Engineer: The target is small nuclear ribonucleoprotein G: MSKAHPPELKKFMDKKLSMKLNGGRHVQGILRGFDPFMNLVIDECVEMATSGQQNNIGMVVIRGSSIIMLEALQRV
The starting antibody Fv is: VH: QVQLQESGPGLVKPSQTLSLTCSFSGFSISSGPYVFGWIRQPSGKGLEWLAHIDLLDDFAYNPSLKSRLTISKDTSKNQVSLKITSVTAADTAVYFCARLDLYGEERYSWGQGTLVTVSS VL: DIQMTQSTSSLSASVGDRVTITCRASQSIGDALNWYQQKPGKAVKLLIYWADTLQSGVPSRFSGSGSGTDYTLTISSLQQEDFATYFCQQMYTTSFTFGQGTKLEIK

Modelled complex:
Amino acid sequence: MSKAHPPELKKFMDKKLSMKLNGGRHVQGILRGFDPFMNLVIDECVEMATSGQQNNIGMVVIRGSSIIMLEALQRV
Amino acid sequence: QVQLQESGPGLVKPSQTLSLTCSFSGFSISSGPYVFGWIRQPSGKGLEWLAHIDLLDDFAYNPSLKSRLTISKDTSKNQVSLKITSVTAADTAVYFCARLDLYGEERYSWGQGTLVTVSS
Amino acid sequence: DIQMTQSTSSLSASVGDRVTITCRASQSIGDALNWYQQKPGKAVKLLIYWADTLQSGVPSRFSGSGSGTDYTLTISSLQQEDFATYFCQQMYTTSFTFGQGTKLEIK
Repeated sequence: MSKAHPPELKKFMDKKLSMKLNGGRHVQGILRGFDPFMNLVIDECVEMATSGQQNNIGMVVIRGSSIIMLEALQRV
Repeated sequence: QVQLQESGPGLVKPSQTLSLTCSFSGFSISSGPYVFGWIRQPSGKGLEWLAHIDLLDDFAYNPSLKSRLTISKDTSKNQVSLKITSVTAADTAVYFCARLDLYGEERYSWGQGTLVTVSS
Repeated sequence: DIQMTQSTSSLSASVGDRVTITCRASQSIGDALNWYQQKPGKAVKLLIYWADTLQSGVPSRFSGSGSGTDYTLTISSLQQEDFATYFCQQMYTTSFTFGQGTKLEIK
């Protein structure tokens, strides 16, 4: 999934997302908000380590420029 | 209770710098995913967006005013500020600050506004 | 810059009327559209965001609709307190431009 624009993100509100970030990081969480700068508010964020370990992060803001790939884990 | 209060000089002479401050109560500007903005309204005219800044310090300015505008946050004072350089009579307006809460999305809360008059 | 046009600057209506106010964007804005109410001497009040989502505390007689470039604010049964100026605003780009406003007056 390529970088999304704000209107495309509205349909993902309150949906669980999988996001691949710069540096090979992979996180999942629930989209709670976004701004026109493509910054995302992610709730219940979990980092998915390559070992299979899940690290709970909580609520975070992710810069849109850090997102390589974004995918909904729930049907939209 | 969330409250926003604008503070400004009331009267500014042409060519001077207009400095505006928005003070917040009921929340900390660093505690949530907020976007803060400044809007103005000349007497009897429409609303004009000036600037916005988010929690990551990404910001944007109205392109027609961009070279004159500076928006900033001061988390220790719980304030957001706007400076407008080289003011003229065209900058006479009521100035509003606003907060957009990105959690649950696009809820703007506005201050009551503060009048700034530019007069020689 | 995205221009927001409210083709009607002033609208007269009576209590109980159904009123519609329109807003057109110079390009598609993907439902990133807010509606505001402004009364003299009062804080600006958000009514509708994301084109059709009612802000908490706003009476259900207000509703929003539209998509793409064309958006509408509807008041289903006008009340005395609804006489005000109404603005649309796009938030699709980082330049959050407003419409010129539509003043709703007592007929």
Where do they meet?

Analyst: Every structure and binding outcome here comes from prediction, not measurement. Numbering is sequential along each chain. Heavy CDR-H2 covers target Phe37, Asn39, Val61 and Arg63, while CDR-H3 lies against strand residues including target Phe34, Asp35 and Val41. The light chain meets the target's helical Pro7 and Lys10 and the loop around Pro36.

Engineer: Assuming the heavy Leu56Phe variant were built, would it beat the starting design at binding?

Analyst: Most likely, yes. The leucine touches only target Arg63, with which it makes a backbone hydrogen bond. Phenylalanine loses that bond but spans target Asn39, Val61, Ile62 and Arg63. The broader packing probably outweighs both that loss and heavy Tyr103 parting from target Asp43. This becomes the baseline.

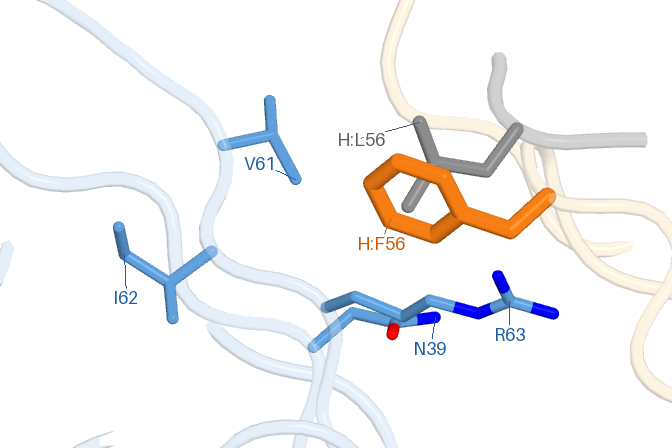
Heavy Leu56Phe, with the old side chain gray, the new one orange, and target Asn39, Val61, Ile62 and Arg63 blue. These views use one predicted model apiece and draw its polar contacts as dashes; the discussion ignores those that don't recur across predictions.

Engineer: Could heavy Phe56Ser weaken the interaction?

Analyst: Yes, it likely weakens it greatly. The serine cannot be placed reliably, but such a small polar group presumably cannot replace the ring's packing along target Val61 to Arg63. Phenylalanine stays.

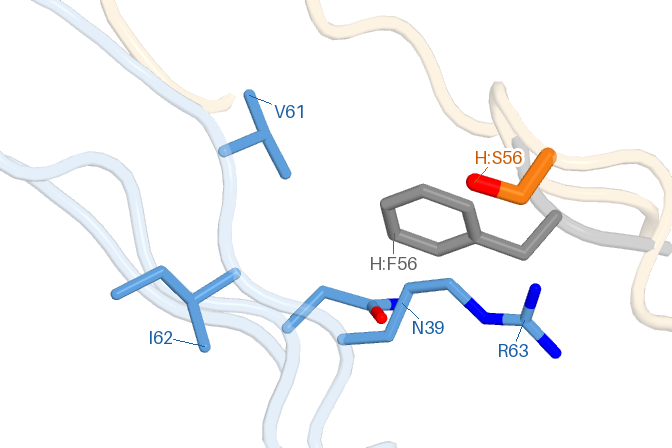
Heavy Phe56Ser beside target Asn39, Val61, Ile62 and Arg63.

Engineer: Is binding better after heavy Asp54Gly + Phe56Tyr, or not?

Analyst: No, it's predicted to be worse. Glycine gives up the aspartate's hydrogen bond to target Asn39 and most contact with Phe37. Tyrosine hydrogen-bonds to the backbone of target Val61 but leaves Ile62, and the light chain loses polar links to target Lys10. Either mutation could be responsible, and neither is kept.

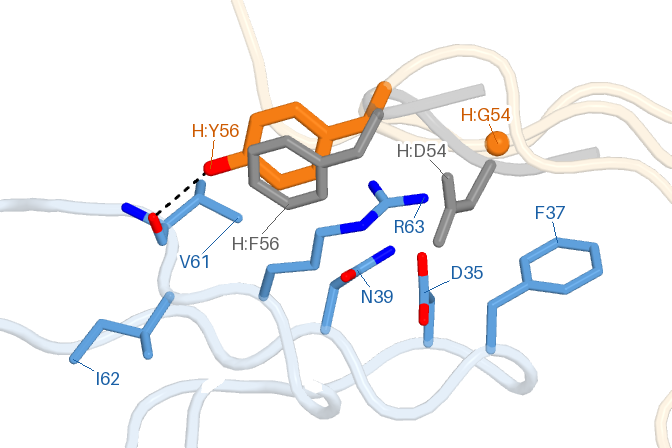
Heavy Asp54Gly + Phe56Tyr near target Phe37, Asn39, Val61 and Ile62.

Engineer: In your view, does heavy His52Phe + light Ala32Gly make the binder stick better?

Analyst: Yes, it improves predicted binding. Heavy position 52 rests on target Phe37 with either ring, and the less polar phenylalanine may suit that aromatic neighbour better. Light Gly32 largely withdraws from target Pro7, while light Trp50 gains target Met13. The effects can't be separated, and both mutations join the baseline.

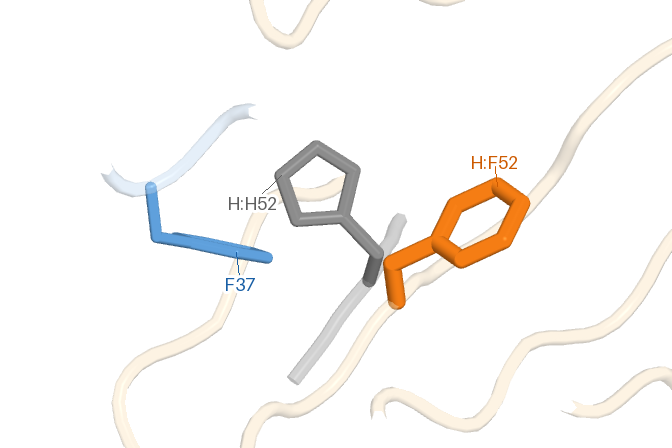
Heavy His52Phe beside target Phe37.

Engineer: With heavy Pro33Ile + Tyr103Leu, is binding tightened or loosened?

Analyst: Neither, as modelled. In CDR-H1, isoleucine keeps target Val41 and adds Val61. In CDR-H3, leucine keeps target Arg32 and Val41 but drops Met59. The hydrophobic gain and loss may cancel, and the baseline stands.

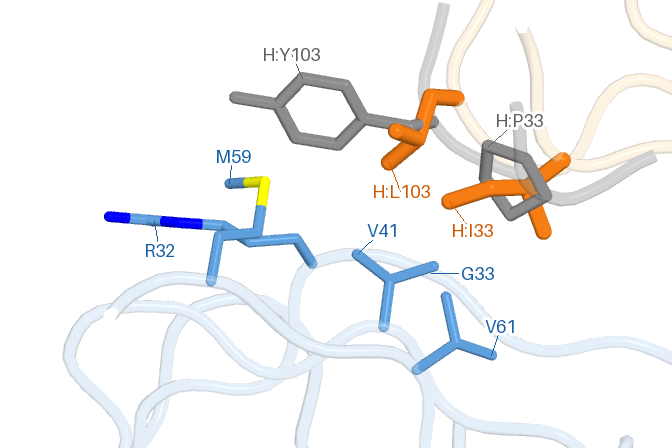
Heavy Pro33Ile + Tyr103Leu near target Arg32, Val41, Met59 and Val61.

Engineer: What consequence does heavy Pro33Arg + Leu102Trp have for binding?

Analyst: It is expected to weaken. Arginine only grazes target Val41, where proline sits against it. Tryptophan keeps target Phe34 and Asp35 but trades Asn39 and Val41 for Pro36, and heavy Phe56 loses target Ile62. Charge or bulk may fit poorly around that nonpolar valine. Both are dropped.

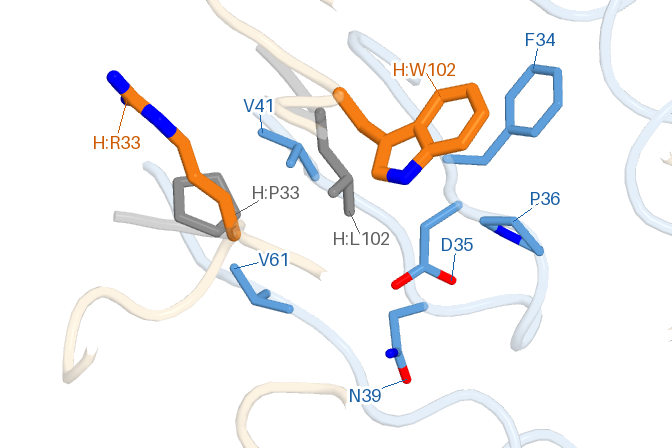
Heavy Pro33Arg + Leu102Trp near target Phe34, Asp35, Pro36, Asn39 and Val41.

Engineer: If the light Thr94Met variant were built, would it beat the baseline?

Analyst: Probably not; they're predicted to be even. This CDR-L3 threonine touches target Pro36 and Phe37, whereas methionine keeps only Pro36. A new hydrogen bond from heavy Arg107 to the backbone of target Phe34 may compensate. Threonine stays.

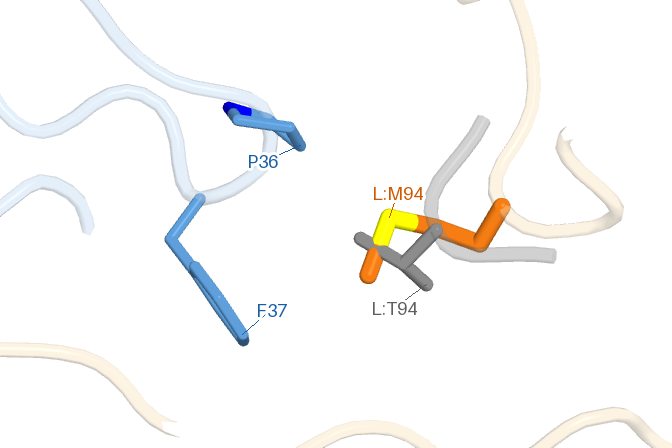
Light Thr94Met beside target Pro36 and Phe37.

Engineer: Could heavy Phe59Thr + light Met91Glu weaken the interaction?

Analyst: Unlikely; it is expected to strengthen it, so both enter the baseline. Heavy position 59 only brushes target Phe37 either way. Glutamate gives up the methionine's contact with target Pro36 and scarcely reaches Pro7. Heavy Leu100 now meets target Pro36, and heavy Arg107 bonds to the target's Phe34 backbone. Each gain also appears in a neutral variant, so the contacts don't fully explain this result.

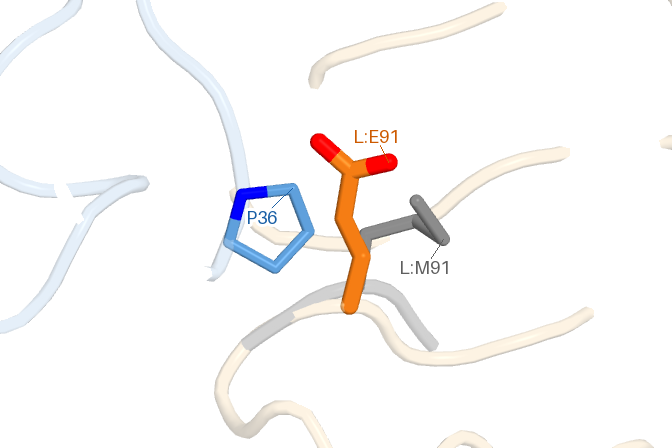
Light Met91Glu beside target Pro36.

Engineer: Is binding better after heavy Phe56Gln + light Thr53Asp, or not?

Analyst: No, it's computed to be worse. Glutamine retains only target Arg63 from the ring's patch. The aspartate forms a salt bridge with target Lys10, which threonine hardly reaches, while light Asp31 loses that lysine. Lost aromatic packing plausibly dominates, as with serine, though the pairing prevents certainty. Neither is kept.

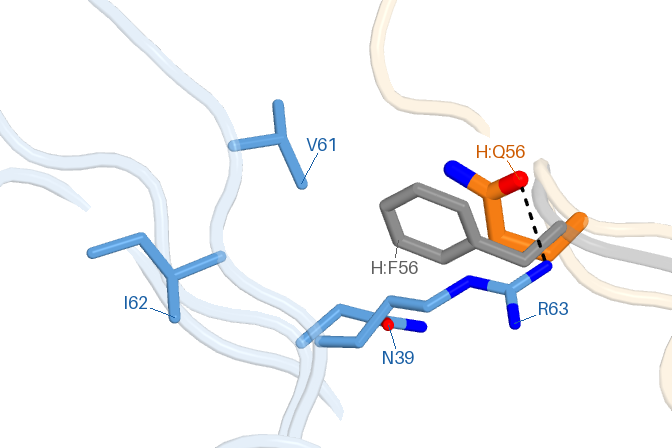
Heavy Phe56Gln beside target Asn39, Val61, Ile62 and Arg63.

Engineer: Would you say heavy Asp54Phe makes the binder stick better?

Analyst: No, it makes predicted binding far worse. The ring removes a like-charge pairing with target Asp35 and lies against Asp35, Pro36 and Phe37. However, the hydrogen bond to target Asn39 disappears, heavy Phe52 and Ala60 lose target Phe37, and heavy Val35 loses target Asp35. A compact hydrogen-bonding residue seems to fit best, consistent with the glycine variant. Aspartate stays.

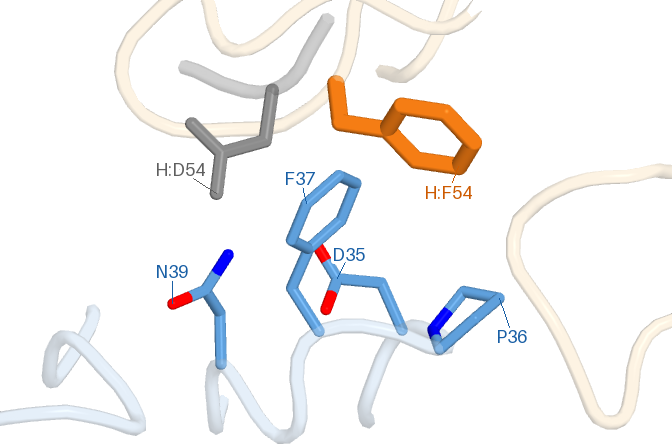
Heavy Asp54Phe near target Asp35, Pro36, Phe37 and Asn39.

Engineer: With heavy Ala60Ser, is binding tightened or loosened?

Analyst: Seemingly neither, by prediction. Both small side chains rest against target Phe37, and the hydroxyl finds no new target partner. Alanine stays.

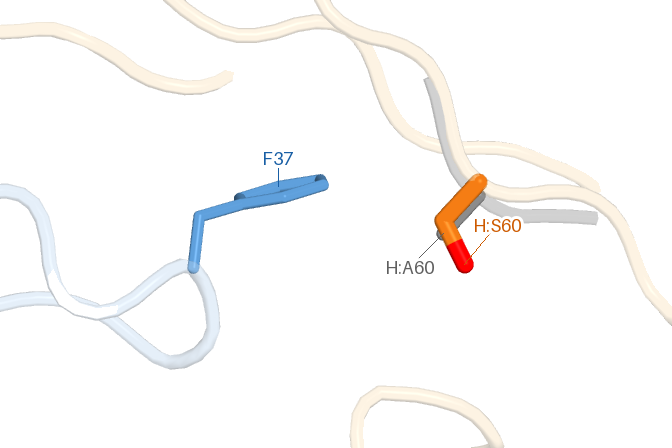
Heavy Ala60Ser beside target Phe37.

Engineer: What does heavy Arg107Pro + light Trp50Leu do to binding?

Analyst: Modelled binding becomes weaker. Proline, which cannot donate a hydrogen bond, loses the arginine's link to the backbone of target Phe34. In CDR-L2, leucine keeps target Lys10 and Phe34 but swaps Met13 for Pro7. Either loss could matter, as could a stiffer CDR-H3. The baseline holds.

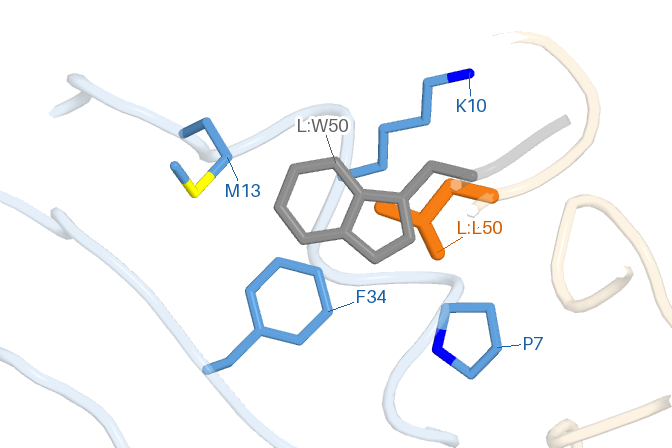
Light Trp50Leu near target Pro7, Lys10, Met13 and Phe34.

Engineer: Assuming heavy Asp58Met + Ala60Val were built, would it beat the baseline?

Analyst: Probably not; the predictions put them level. Methionine loses the salt bridge to target Arg63 and most contact with Phe37, which valine touches just as alanine does. Either the bridge contributes little or the larger valine compensates. Neither carries forward.

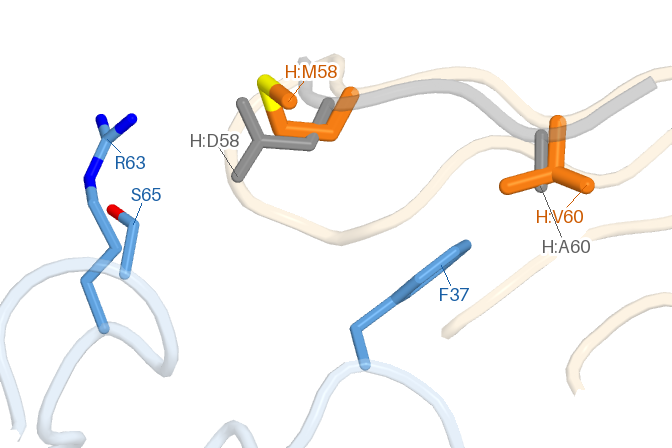
Heavy Asp58Met + Ala60Val near target Phe37, Arg63 and Ser65.

Engineer: Could heavy Leu55Ile weaken the interaction?

Analyst: Unlikely; it's expected to stay similar. Isoleucine loses target Asn39 but keeps Val61, suggesting that either branching pattern serves this hydrophobic contact. Leucine stays.

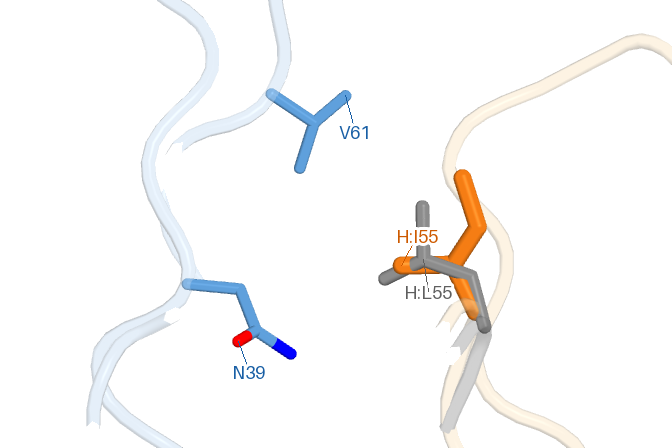
Heavy Leu55Ile beside target Asn39 and Val61.

Engineer: Is binding better after heavy Ala60Ser + Tyr103Asp, or not?

Analyst: Not better; the prediction is about unchanged. Serine, neutral alone, still touches target Phe37. Aspartate keeps target Arg32 and Val41 and loses Met59, as leucine does there, so the tyrosine's extra reach appears dispensable. The baseline stands.

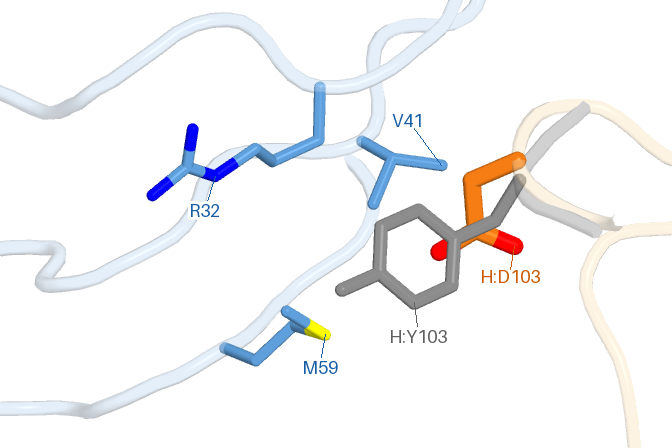
Heavy Tyr103Asp near target Arg32, Val41 and Met59.

Engineer: Which variant ranks highest overall?

Analyst: The one carrying heavy His52Phe + Leu56Phe + Phe59Thr and light Ala32Gly + Met91Glu: VH: QVQLQESGPGLVKPSQTLSLTCSFSGFSISSGPYVFGWIRQPSGKGLEWLAFIDLFDDTAYNPSLKSRLTISKDTSKNQVSLKITSVTAADTAVYFCARLDLYGEERYSWGQGTLVTVSS VL: DIQMTQSTSSLSASVGDRVTITCRASQSIGDGLNWYQQKPGKAVKLLIYWADTLQSGVPSRFSGSGSGTDYTLTISSLQQEDFATYFCQQEYTTSFTFGQGTKLEIK
It is predicted to bind far better than the start, with moderate confidence in the modelled interface.

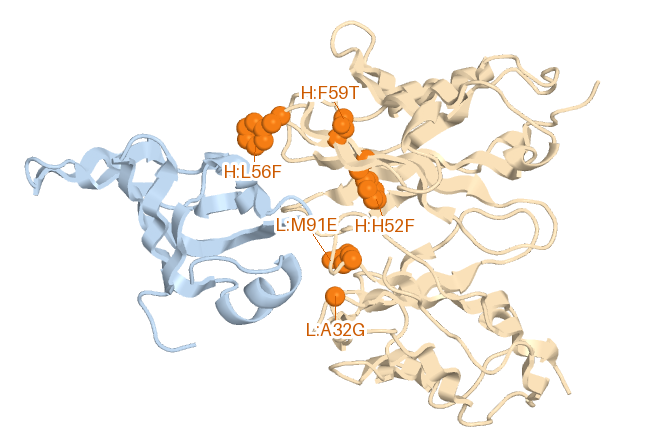
The final complex, with the target pale blue, the binder pale orange and side chains that differ from the start as orange spheres.

Engineer: So what does this target want from a binder?

Analyst: The predictions most clearly favor phenylalanine at heavy 56, spread over target Asn39 and Val61 to Arg63, and aspartate at heavy 54, bonded to target Asn39 despite the nearby negative charge.

On evidence from paired mutations only, they also favor heavy Phe52 against target Phe37, heavy Leu102 against target Val41, heavy Arg107 at the target's Phe34 backbone, and light Trp50 across target Lys10 and Met13. Heavy Thr59, light Gly32 and light Glu91 belong to favored pairs but make little direct contact. Heavy 55, 58, 60 and 103 and light 94 appear tolerant of the replacements tried.

They disfavor small or polar residues at heavy 56, a bulky ring at heavy 54, and combined charge and bulk around target Val41.